Client: My target is a DUF561 domain-containing protein from the Cyanobacteriota/Melainabacteria group, possibly just one domain of it: MNKVEFLKKSLREKKCVKVIAGISNFDTEKVRMIVTAAEHGGASAVDVAAREDIIKLAQETTNLPVFVSSIKPEELKMAADSGADVLEIGNFDALYRDGLRITAQEVLEITRKTIELVGNDTMLSVTVPGHIDVSEQVKLALELEALGVDLIQTEGAAITNATSAGARGLLETAQVSIANTVELVRNINIPVMTASGITEITAPLAIAAGASAVGIGSCVNKLNSTFEMTIAVKSIVESVNKLNVSSEQEILA

My starting design is an 84-residue minibinder: MLKFEDLSEELQKKALELKKDIKENGLSLKQSLKKIEKFYDENNLDIDRLMAVVREVLDLDDSFSVKQLLKMVRKVMSDDDDDN

Here is the predicted structure of the unmutated complex.
Amino acid sequence: MNKVEFLKKSLREKKCVKVIAGISNFDTEKVRMIVTAAEHGGASAVDVAAREDIIKLAQETTNLPVFVSSIKPEELKMAADSGADVLEIGNFDALYRDGLRITAQEVLEITRKTIELVGNDTMLSVTVPGHIDVSEQVKLALELEALGVDLIQTEGAAITNATSAGARGLLETAQVSIANTVELVRNINIPVMTASGITEITAPLAIAAGASAVGIGSCVNKLNSTFEMTIAVKSIVESVNKLNVSSEQEILA
Amino acid sequence: MLKFEDLSEELQKKALELKKDIKENGLSLKQSLKKIEKFYDENNLDIDRLMAVVREVLDLDDSFSVKQLLKMVRKVMSDDDDDN
Repeated sequence: MNKVEFLKKSLREKKCVKVIAGISNFDTEKVRMIVTAAEHGGASAVDVAAREDIIKLAQETTNLPVFVSSIKPEELKMAADSGADVLEIGNFDALYRDGLRITAQEVLEITRKTIELVGNDTMLSVTVPGHIDVSEQVKLALELEALGVDLIQTEGAAITNATSAGARGLLETAQVSIANTVELVRNINIPVMTASGITEITAPLAIAAGASAVGIGSCVNKLNSTFEMTIAVKSIVESVNKLNVSSEQEILA
Repeated sequence: MLKFEDLSEELQKKALELKKDIKENGLSLKQSLKKIEKFYDENNLDIDRLMAVVREVLDLDDSFSVKQLLKMVRKVMSDDDDDN
């Protein structure tokens, strides 16, 4: 089974787990650790920064599908030429750090320019900004679907400060992205990947909300060893798989 | 589930040497997990082989899960307030 078919199967089965190294992570040793842990932990894909050496490193380290993330169409063209399995338009954190707020129209413009440069041969995933109103997110997602985008990724509304410890705090950090997943899934036919605040506790909630996939960032990529990362990845994979196994058994009975 | 006896003979021997080292030196859980981390890295283990080693080395039964290992590691190794 080739990498794209493997990825599409994981999306159809609603058990895709993508480990995200970070759009600005150019530390080759850290990226190697994250990519190794994704494979050793049983993830479905990795997501790396749009630089040729980083892309090559991921491809040499794992047989998993490789997403390459950027907001610059020329970088996504380079990623496609380097053999990326999926191009990701996102994330928008650098803009947010500069006090800028990307609009739905700007996301569409980046997407159209990327399609113009790359064509339709490489799968395309687009992050929908979490800070715009839900009705605008749905409208944007419908427009992206009409352009031939293959996958939508959610992000949170930059609510990063939990007010409670434990599971309550974890839900506070993930709730916006999970709620946006519910609204997007109800309105579009392409798969939705839920990102922001995803852990072994919140991942099954995103899948139950209708996501086909989860994106794992800081829960893994801020850890200090491949050992810790692999354990965290596997715990999330098991949390998602446990939900799907129960559904399959009920259908077959 | 992959059991300890399903591991290669070479890996079993290395893991039993690790187990002996931990017991003879009376290592704390934190010290033991750091040695297990080193063992994981040196032997390029996948998660199934790691779990088999952990269960044997720490005298844990087959019900010990990846989720329990995650909690143990978070509490002992990576928590900035484990000294508080």

Where do they meet?

Consultant: Every structure and mutation effect discussed here is inferred by computation, not measured. The site centres on a target helix presenting Phe227 and Ile231. The binder's Ile36, Glu37, Tyr40, Leu50, Val73 and Met77 surround the first, while its Ile47, Leu50, Leu69 and Leu70 cover the second. Around this hydrophobic patch runs a polar rim that includes the target's His40, Glu200, Ser225 and Ser235.

Client: With the starting design as the baseline, how does the L70Y variant compare?

Consultant: It is predicted to bind about as the baseline does. Leu70, in binder helix 4, touches the target's Glu200, Ile231 and Ala232. Tyrosine keeps those contacts and reaches Ser235, but the binder's Tyr40 and Leu45 lose their hydrogen bonds to target His40, and Tyr40 leaves target Thr226. Gains and losses may cancel, and the mutation is not kept.

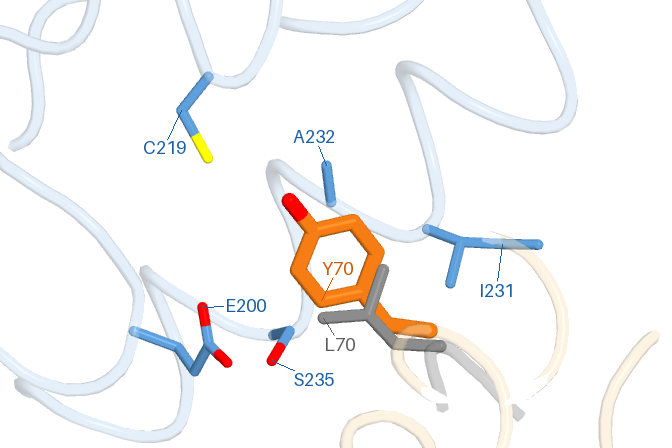
L70Y near target Glu200, Ile231, Ala232 and Ser235, with the old side chain gray, the new one orange and target residues blue. These views use one predicted model apiece and draw its polar contacts as dashes; the text counts only contacts that most of the models share.

Client: What does V66L do to binding?

Consultant: It weakens predicted binding. Val66, also in binder helix 4, rests against the target's Lys234, Ser235 and Glu238. The leucine variant has no reliable placement, so I can only infer that short, branched valine fits this stretch of rim better than a longer side chain.

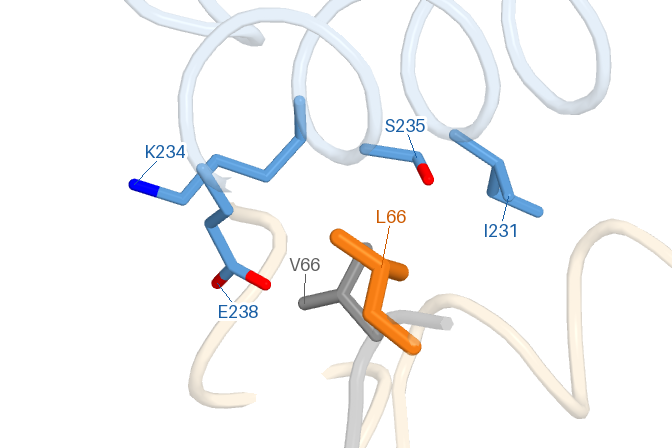
V66L with target Lys234, Ser235 and Glu238.

Client: Does the L33F variant outperform the baseline?

Consultant: No, they are predicted to perform alike. Leu33, in binder helix 2, only grazes target Phe227, and phenylalanine does no more, so the added ring seems to find no useful packing. The binder's Val73 loses contact with target Glu228 at no evident cost. Leucine stays.

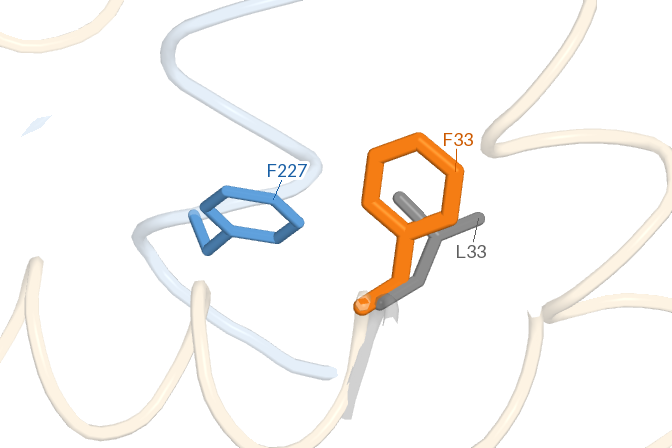
L33F with target Phe227.

Client: Could E37W cost the binder some of its grip?

Consultant: Yes, the modelled grip loosens greatly. Glu37, in binder helix 2, hydrogen-bonds to target Ser225 and lies against Phe227. With tryptophan, the binder's position becomes uncertain. The bulky ring cannot accept a hydrogen bond as the carboxylate does, which may account for the loss.

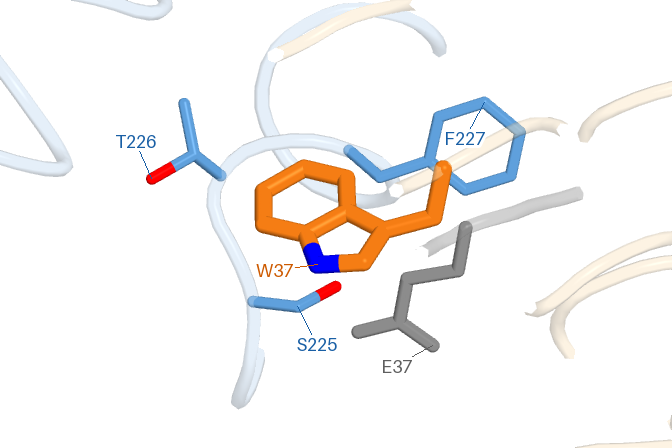
E37W with target Ser225, Thr226 and Phe227.

Client: Would you expect V66E to help the binder engage?

Consultant: No, it is expected to hinder engagement. The binder's valine contacts both Lys234 and Glu238 on the target, so an acid could meet repulsion as well as attraction, though no dependable arrangement emerges to show either. Since neutral leucine also does worse, losing valine's compact shape is the simpler inference.

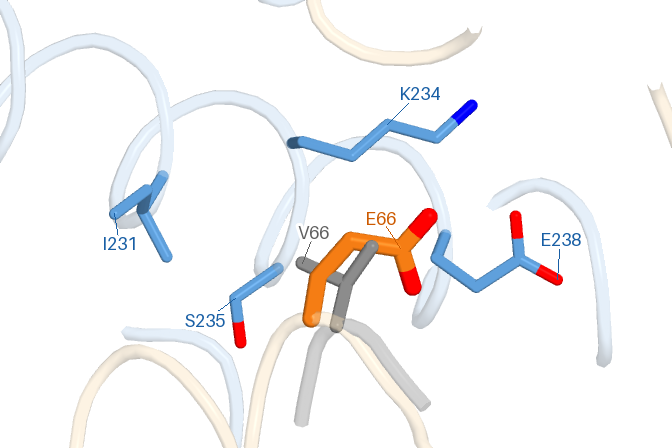
V66E with target Lys234, Ser235 and Glu238.

Client: Could L50D boost affinity?

Consultant: No, predicted affinity falls sharply. Leu50, in binder helix 3, sits against the target's Phe227 and Ile231, at the heart of the patch. Aspartate's contacts cannot be assigned with confidence, but it probably sacrifices hydrophobic packing and puts a charge where shedding water is costly.

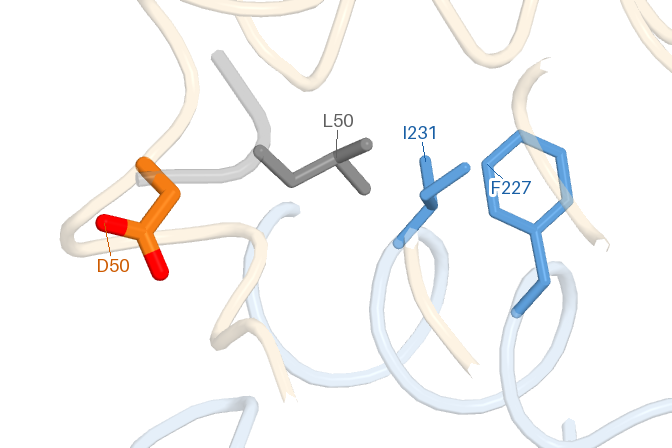
L50D, with the variant laid onto the earlier design's pose, beside target Phe227 and Ile231.

Client: Describe how the I47Q variant binds compared with the baseline.

Consultant: It is predicted to bind far more weakly. Ile47, in binder helix 3, nestles against the target's Thr230, Ile231 and Lys234, whereas the glutamine variant finds no convincing fit. A flexible polar amide is presumably a poor substitute for a branched hydrocarbon in that niche.

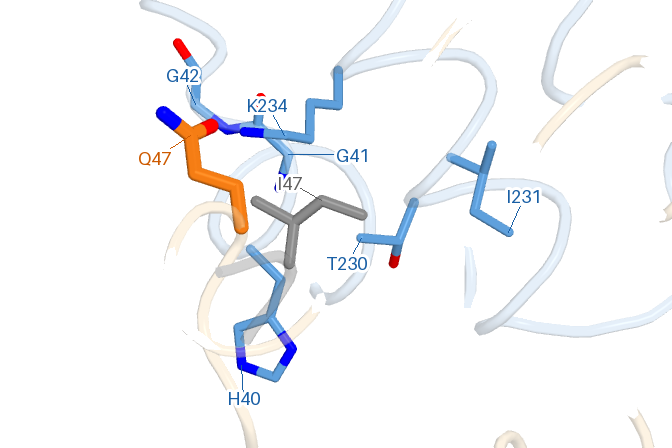
I47Q with target His40, Gly41, Thr230, Ile231 and Lys234.

Client: What does L70Q do to binding?

Consultant: It strengthens predicted binding greatly, and this variant becomes the baseline. Glutamine gives up leucine's contacts with target Glu200 and Ala232, still touches Ile231, and adds a hydrogen bond to Ser235. Elsewhere, binder Ile47 gains packing against target His40 and Gly41, while binder Leu50 loses target Ile231.

Position 70 seems to straddle patch and rim, where glutamine can offer a hydrocarbon stem to one and a polar tip to the other. Tyrosine reaches the same serine without bonding to it and brings no gain, which points to the hydrogen bond, although the shifts elsewhere may contribute.

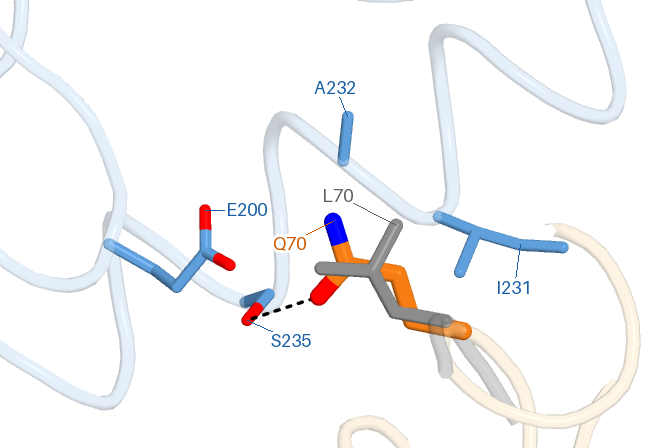
L70Q with target Glu200, Ile231, Ala232 and Ser235.

Client: Does the L50F variant outperform this new baseline?

Consultant: No, it is predicted to underperform by a wide margin. The binder's Leu50 now leans only on target Phe227, and phenylalanine leaves the complex without a trustworthy arrangement. Being hydrophobic is apparently not enough, and the rigid ring may be too large for the space.

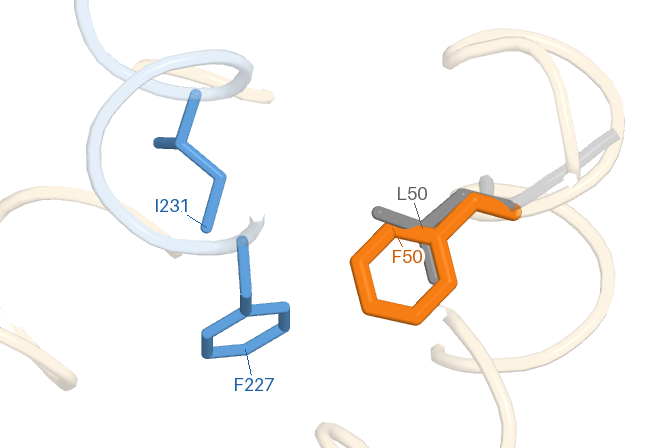
L50F with target Phe227 and Ile231.

Client: Could L45T cost the binder some grip?

Consultant: Yes, the computed grip loosens a great deal. Leu45, in a binder loop, hydrogen-bonds to target His40 through its backbone, and threonine preserves that bond. However, binder Asn44 loses the bond it makes to His40 in the baseline, and binder Glu37 comes close to the like charge of target Glu228. Leucine's side chain may help set the loop's shape, so a backbone contact does not make a position free to change.

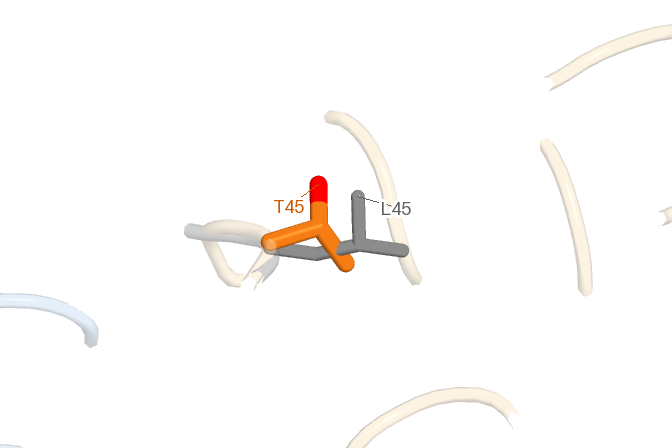
L45T, with no target residue close enough to draw.

Client: Would you expect F39V to help engagement?

Consultant: No, predicted engagement seems unaffected. Neither phenylalanine nor valine at this position in binder helix 2 makes a lasting contact with the target, which probably explains the tolerance. The baseline keeps Phe39.

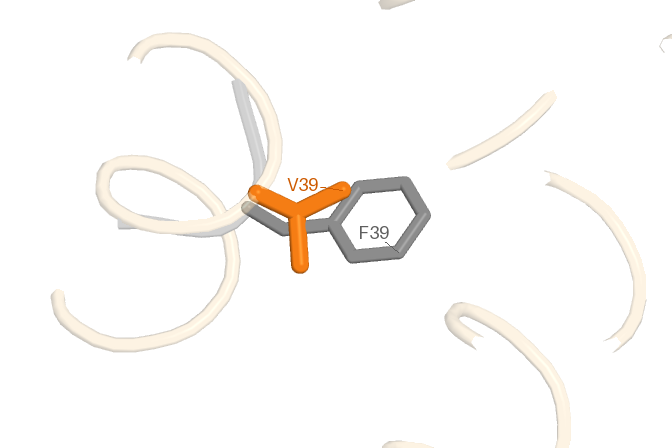
F39V, with no target residue close enough to draw.

Client: Could I47L boost affinity?

Consultant: No, it reduces predicted affinity severely. In the baseline, binder Ile47 forms a backbone-to-backbone hydrogen bond with target His40 and packs among His40, Gly41, Thr230, Ile231 and Lys234, bridging two segments of the target. The leucine variant cannot be placed reliably. Leucine matches isoleucine in size and greasiness but branches one carbon farther out, so this result, together with glutamine's, suggests that exact shape matters here.

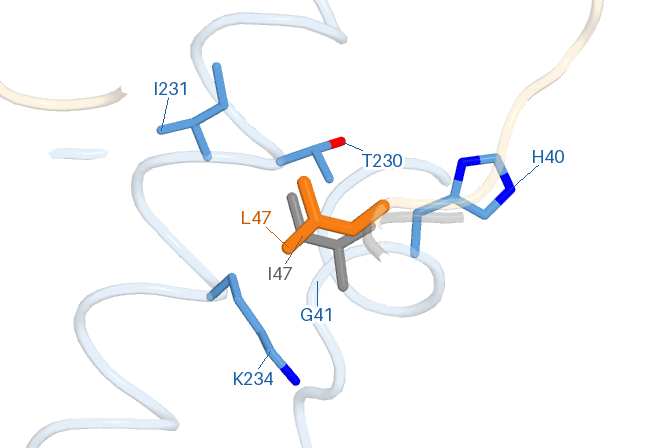
I47L with target His40, Gly41, Thr230, Ile231 and Lys234.

Client: How does the L50A variant bind compared with the baseline?

Consultant: It binds more weakly in the predictions. Alanine loses leucine's contact with target Phe227 and makes no steady replacement. The binder's Asn44 also loses its bond to target His40, its Ile47 stops packing against His40 and Gly41, and its Glu37 presses against target Ser225 and nears the negative Glu228. A gap at the centre may let the interface shift, though it costs less than aspartate's charge or phenylalanine's bulk.

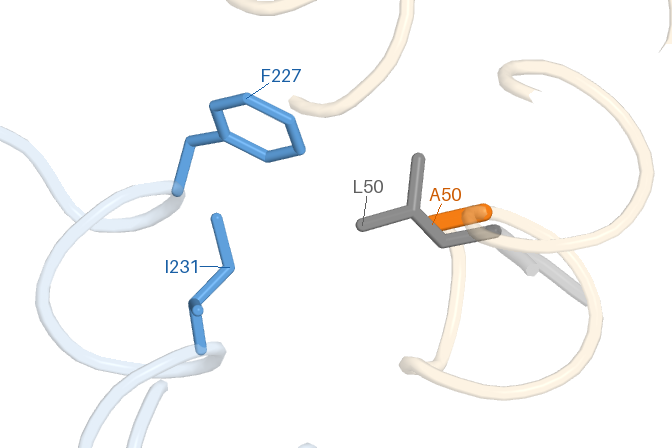
L50A with target Phe227 and Ile231.

Client: What does E37Y do to binding?

Consultant: It weakens modelled binding drastically. The binder's tyrosine touches both Ser225 and Phe227 on the target, but glutamate's hydrogen bond to the serine is gone. With tryptophan faring similarly, I infer that aromatic bulk cannot replace that polar link.

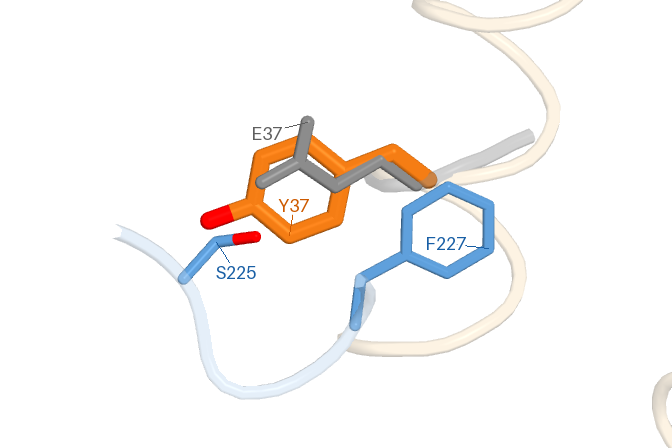
E37Y with target Ser225 and Phe227.

Client: Does the D46Y variant outperform the baseline?

Consultant: Yes, it is predicted to bind better, so D46Y joins L70Q in the baseline. Asp46, in the binder loop before helix 3, hardly reaches target His40. Tyrosine lies against both Glu39 and His40 of the target and hydrogen-bonds to Glu39. It plausibly helps by extending the interface with a broad ring and a hydrogen-bond donor, while removing a negative charge near an acidic residue.

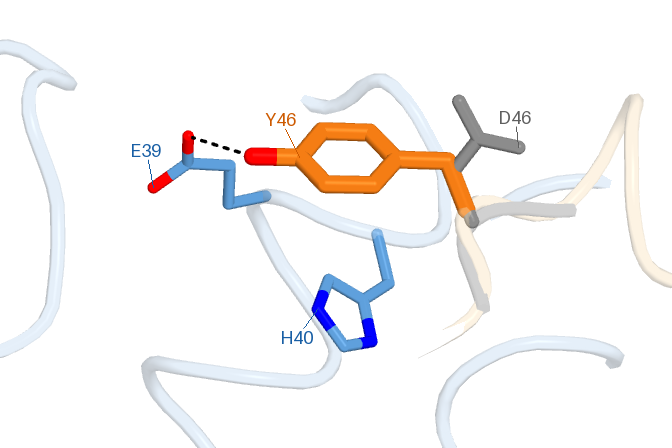
D46Y with target Glu39 and His40.

Client: Could D81E cost the binder some grip?

Consultant: No, the predicted grip stays much as before. Asp81, in binder helix 4, hydrogen-bonds to target Asn224, while the longer glutamate has no consistent partner. That bond, near the binder's end, seems to contribute little. Aspartate stays.

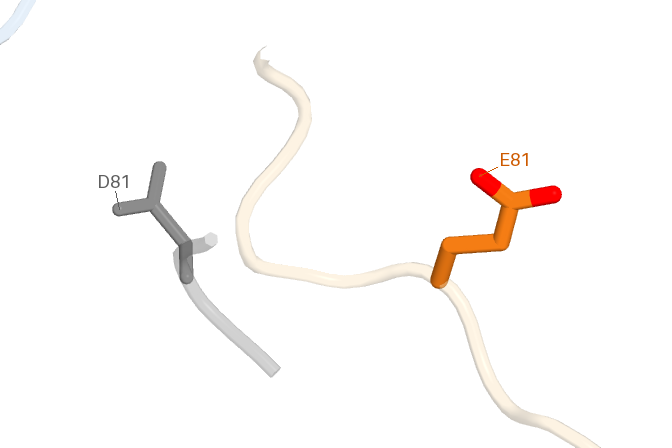
D81E, with the old binder laid onto the new pose and no target residue close enough to draw.

Client: Would you expect R74Q to help engagement?

Consultant: No, computed engagement is about unchanged. Arg74, in binder helix 4, forms a salt bridge with target Glu200, and glutamine keeps no stable contact. Salt bridges at an interface's edge often yield little because water competes for both charges, which may apply here. Arginine is retained.

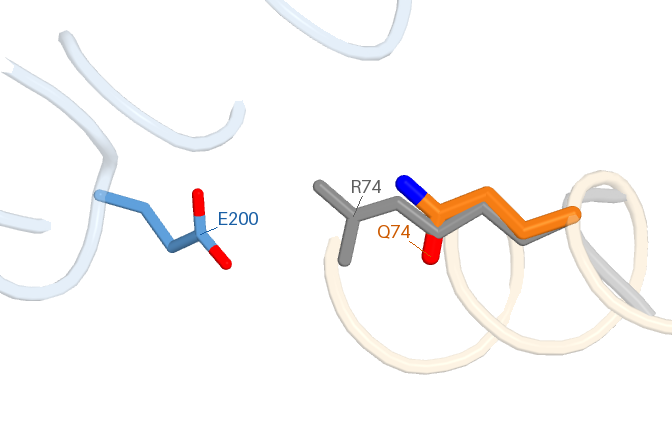
R74Q with target Glu200.

Client: Could K13E boost affinity?

Consultant: No, predicted binding stays level. Lys13 lies in binder helix 1, and neither it nor glutamate steadily touches the target, so the charge reversal probably goes unfelt. It is not carried forward.

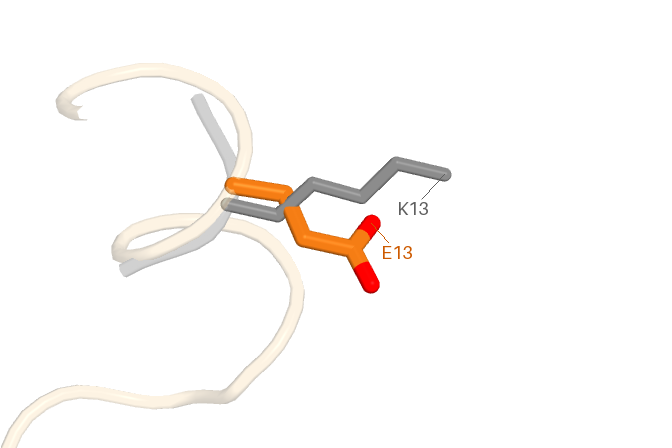
K13E, with no target residue close enough to draw.

Client: Which design comes out best overall?

Consultant: The D46Y/L70Q variant, which has a confidently modelled interface and is predicted to bind far better than the start. Its sequence is: MLKFEDLSEELQKKALELKKDIKENGLSLKQSLKKIEKFYDENNLYIDRLMAVVREVLDLDDSFSVKQLQKMVRKVMSDDDDDN

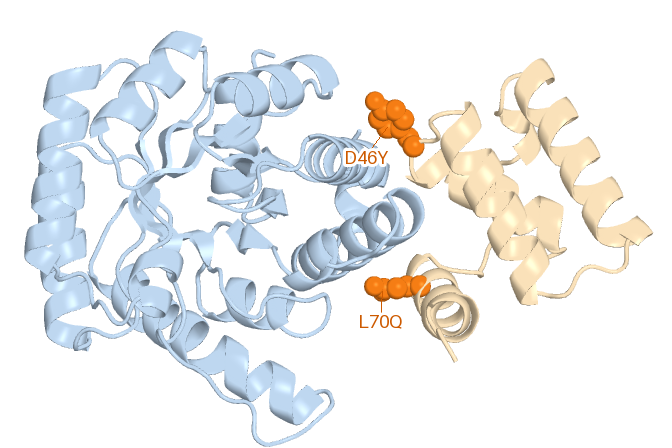
The whole final complex, with the target pale blue, the binder pale orange and the D46Y/L70Q side chains as orange spheres.

Client: So what does this target want from a binder?

Consultant: The predictions favor a closely fitted hydrophobic centre over the target's Phe227 and Ile231. On the binder, that means isoleucine at 47 and leucine at 50, with compact valine at 66 alongside. The binder's Ile36, Tyr40, Leu69, Val73 and Met77 complete the packing, although no variant tests them.

Around the centre, they favor side chains that both pack and hydrogen-bond: binder Gln70 with target Ser235, binder Tyr46 with target Glu39, and binder Glu37 with target Ser225. Leucine at binder position 45 is also worth keeping, apparently to support the loop beside target His40. Binder positions 13, 33, 39, 74 and 81 each tolerate the one substitution tried, without benefit.

The predictions argue against aromatics at binder position 37, threonine at 45, longer side chains at 66, and an acid, a ring or a much smaller residue at 50. At 47, even a swap as mild as leucine is best avoided.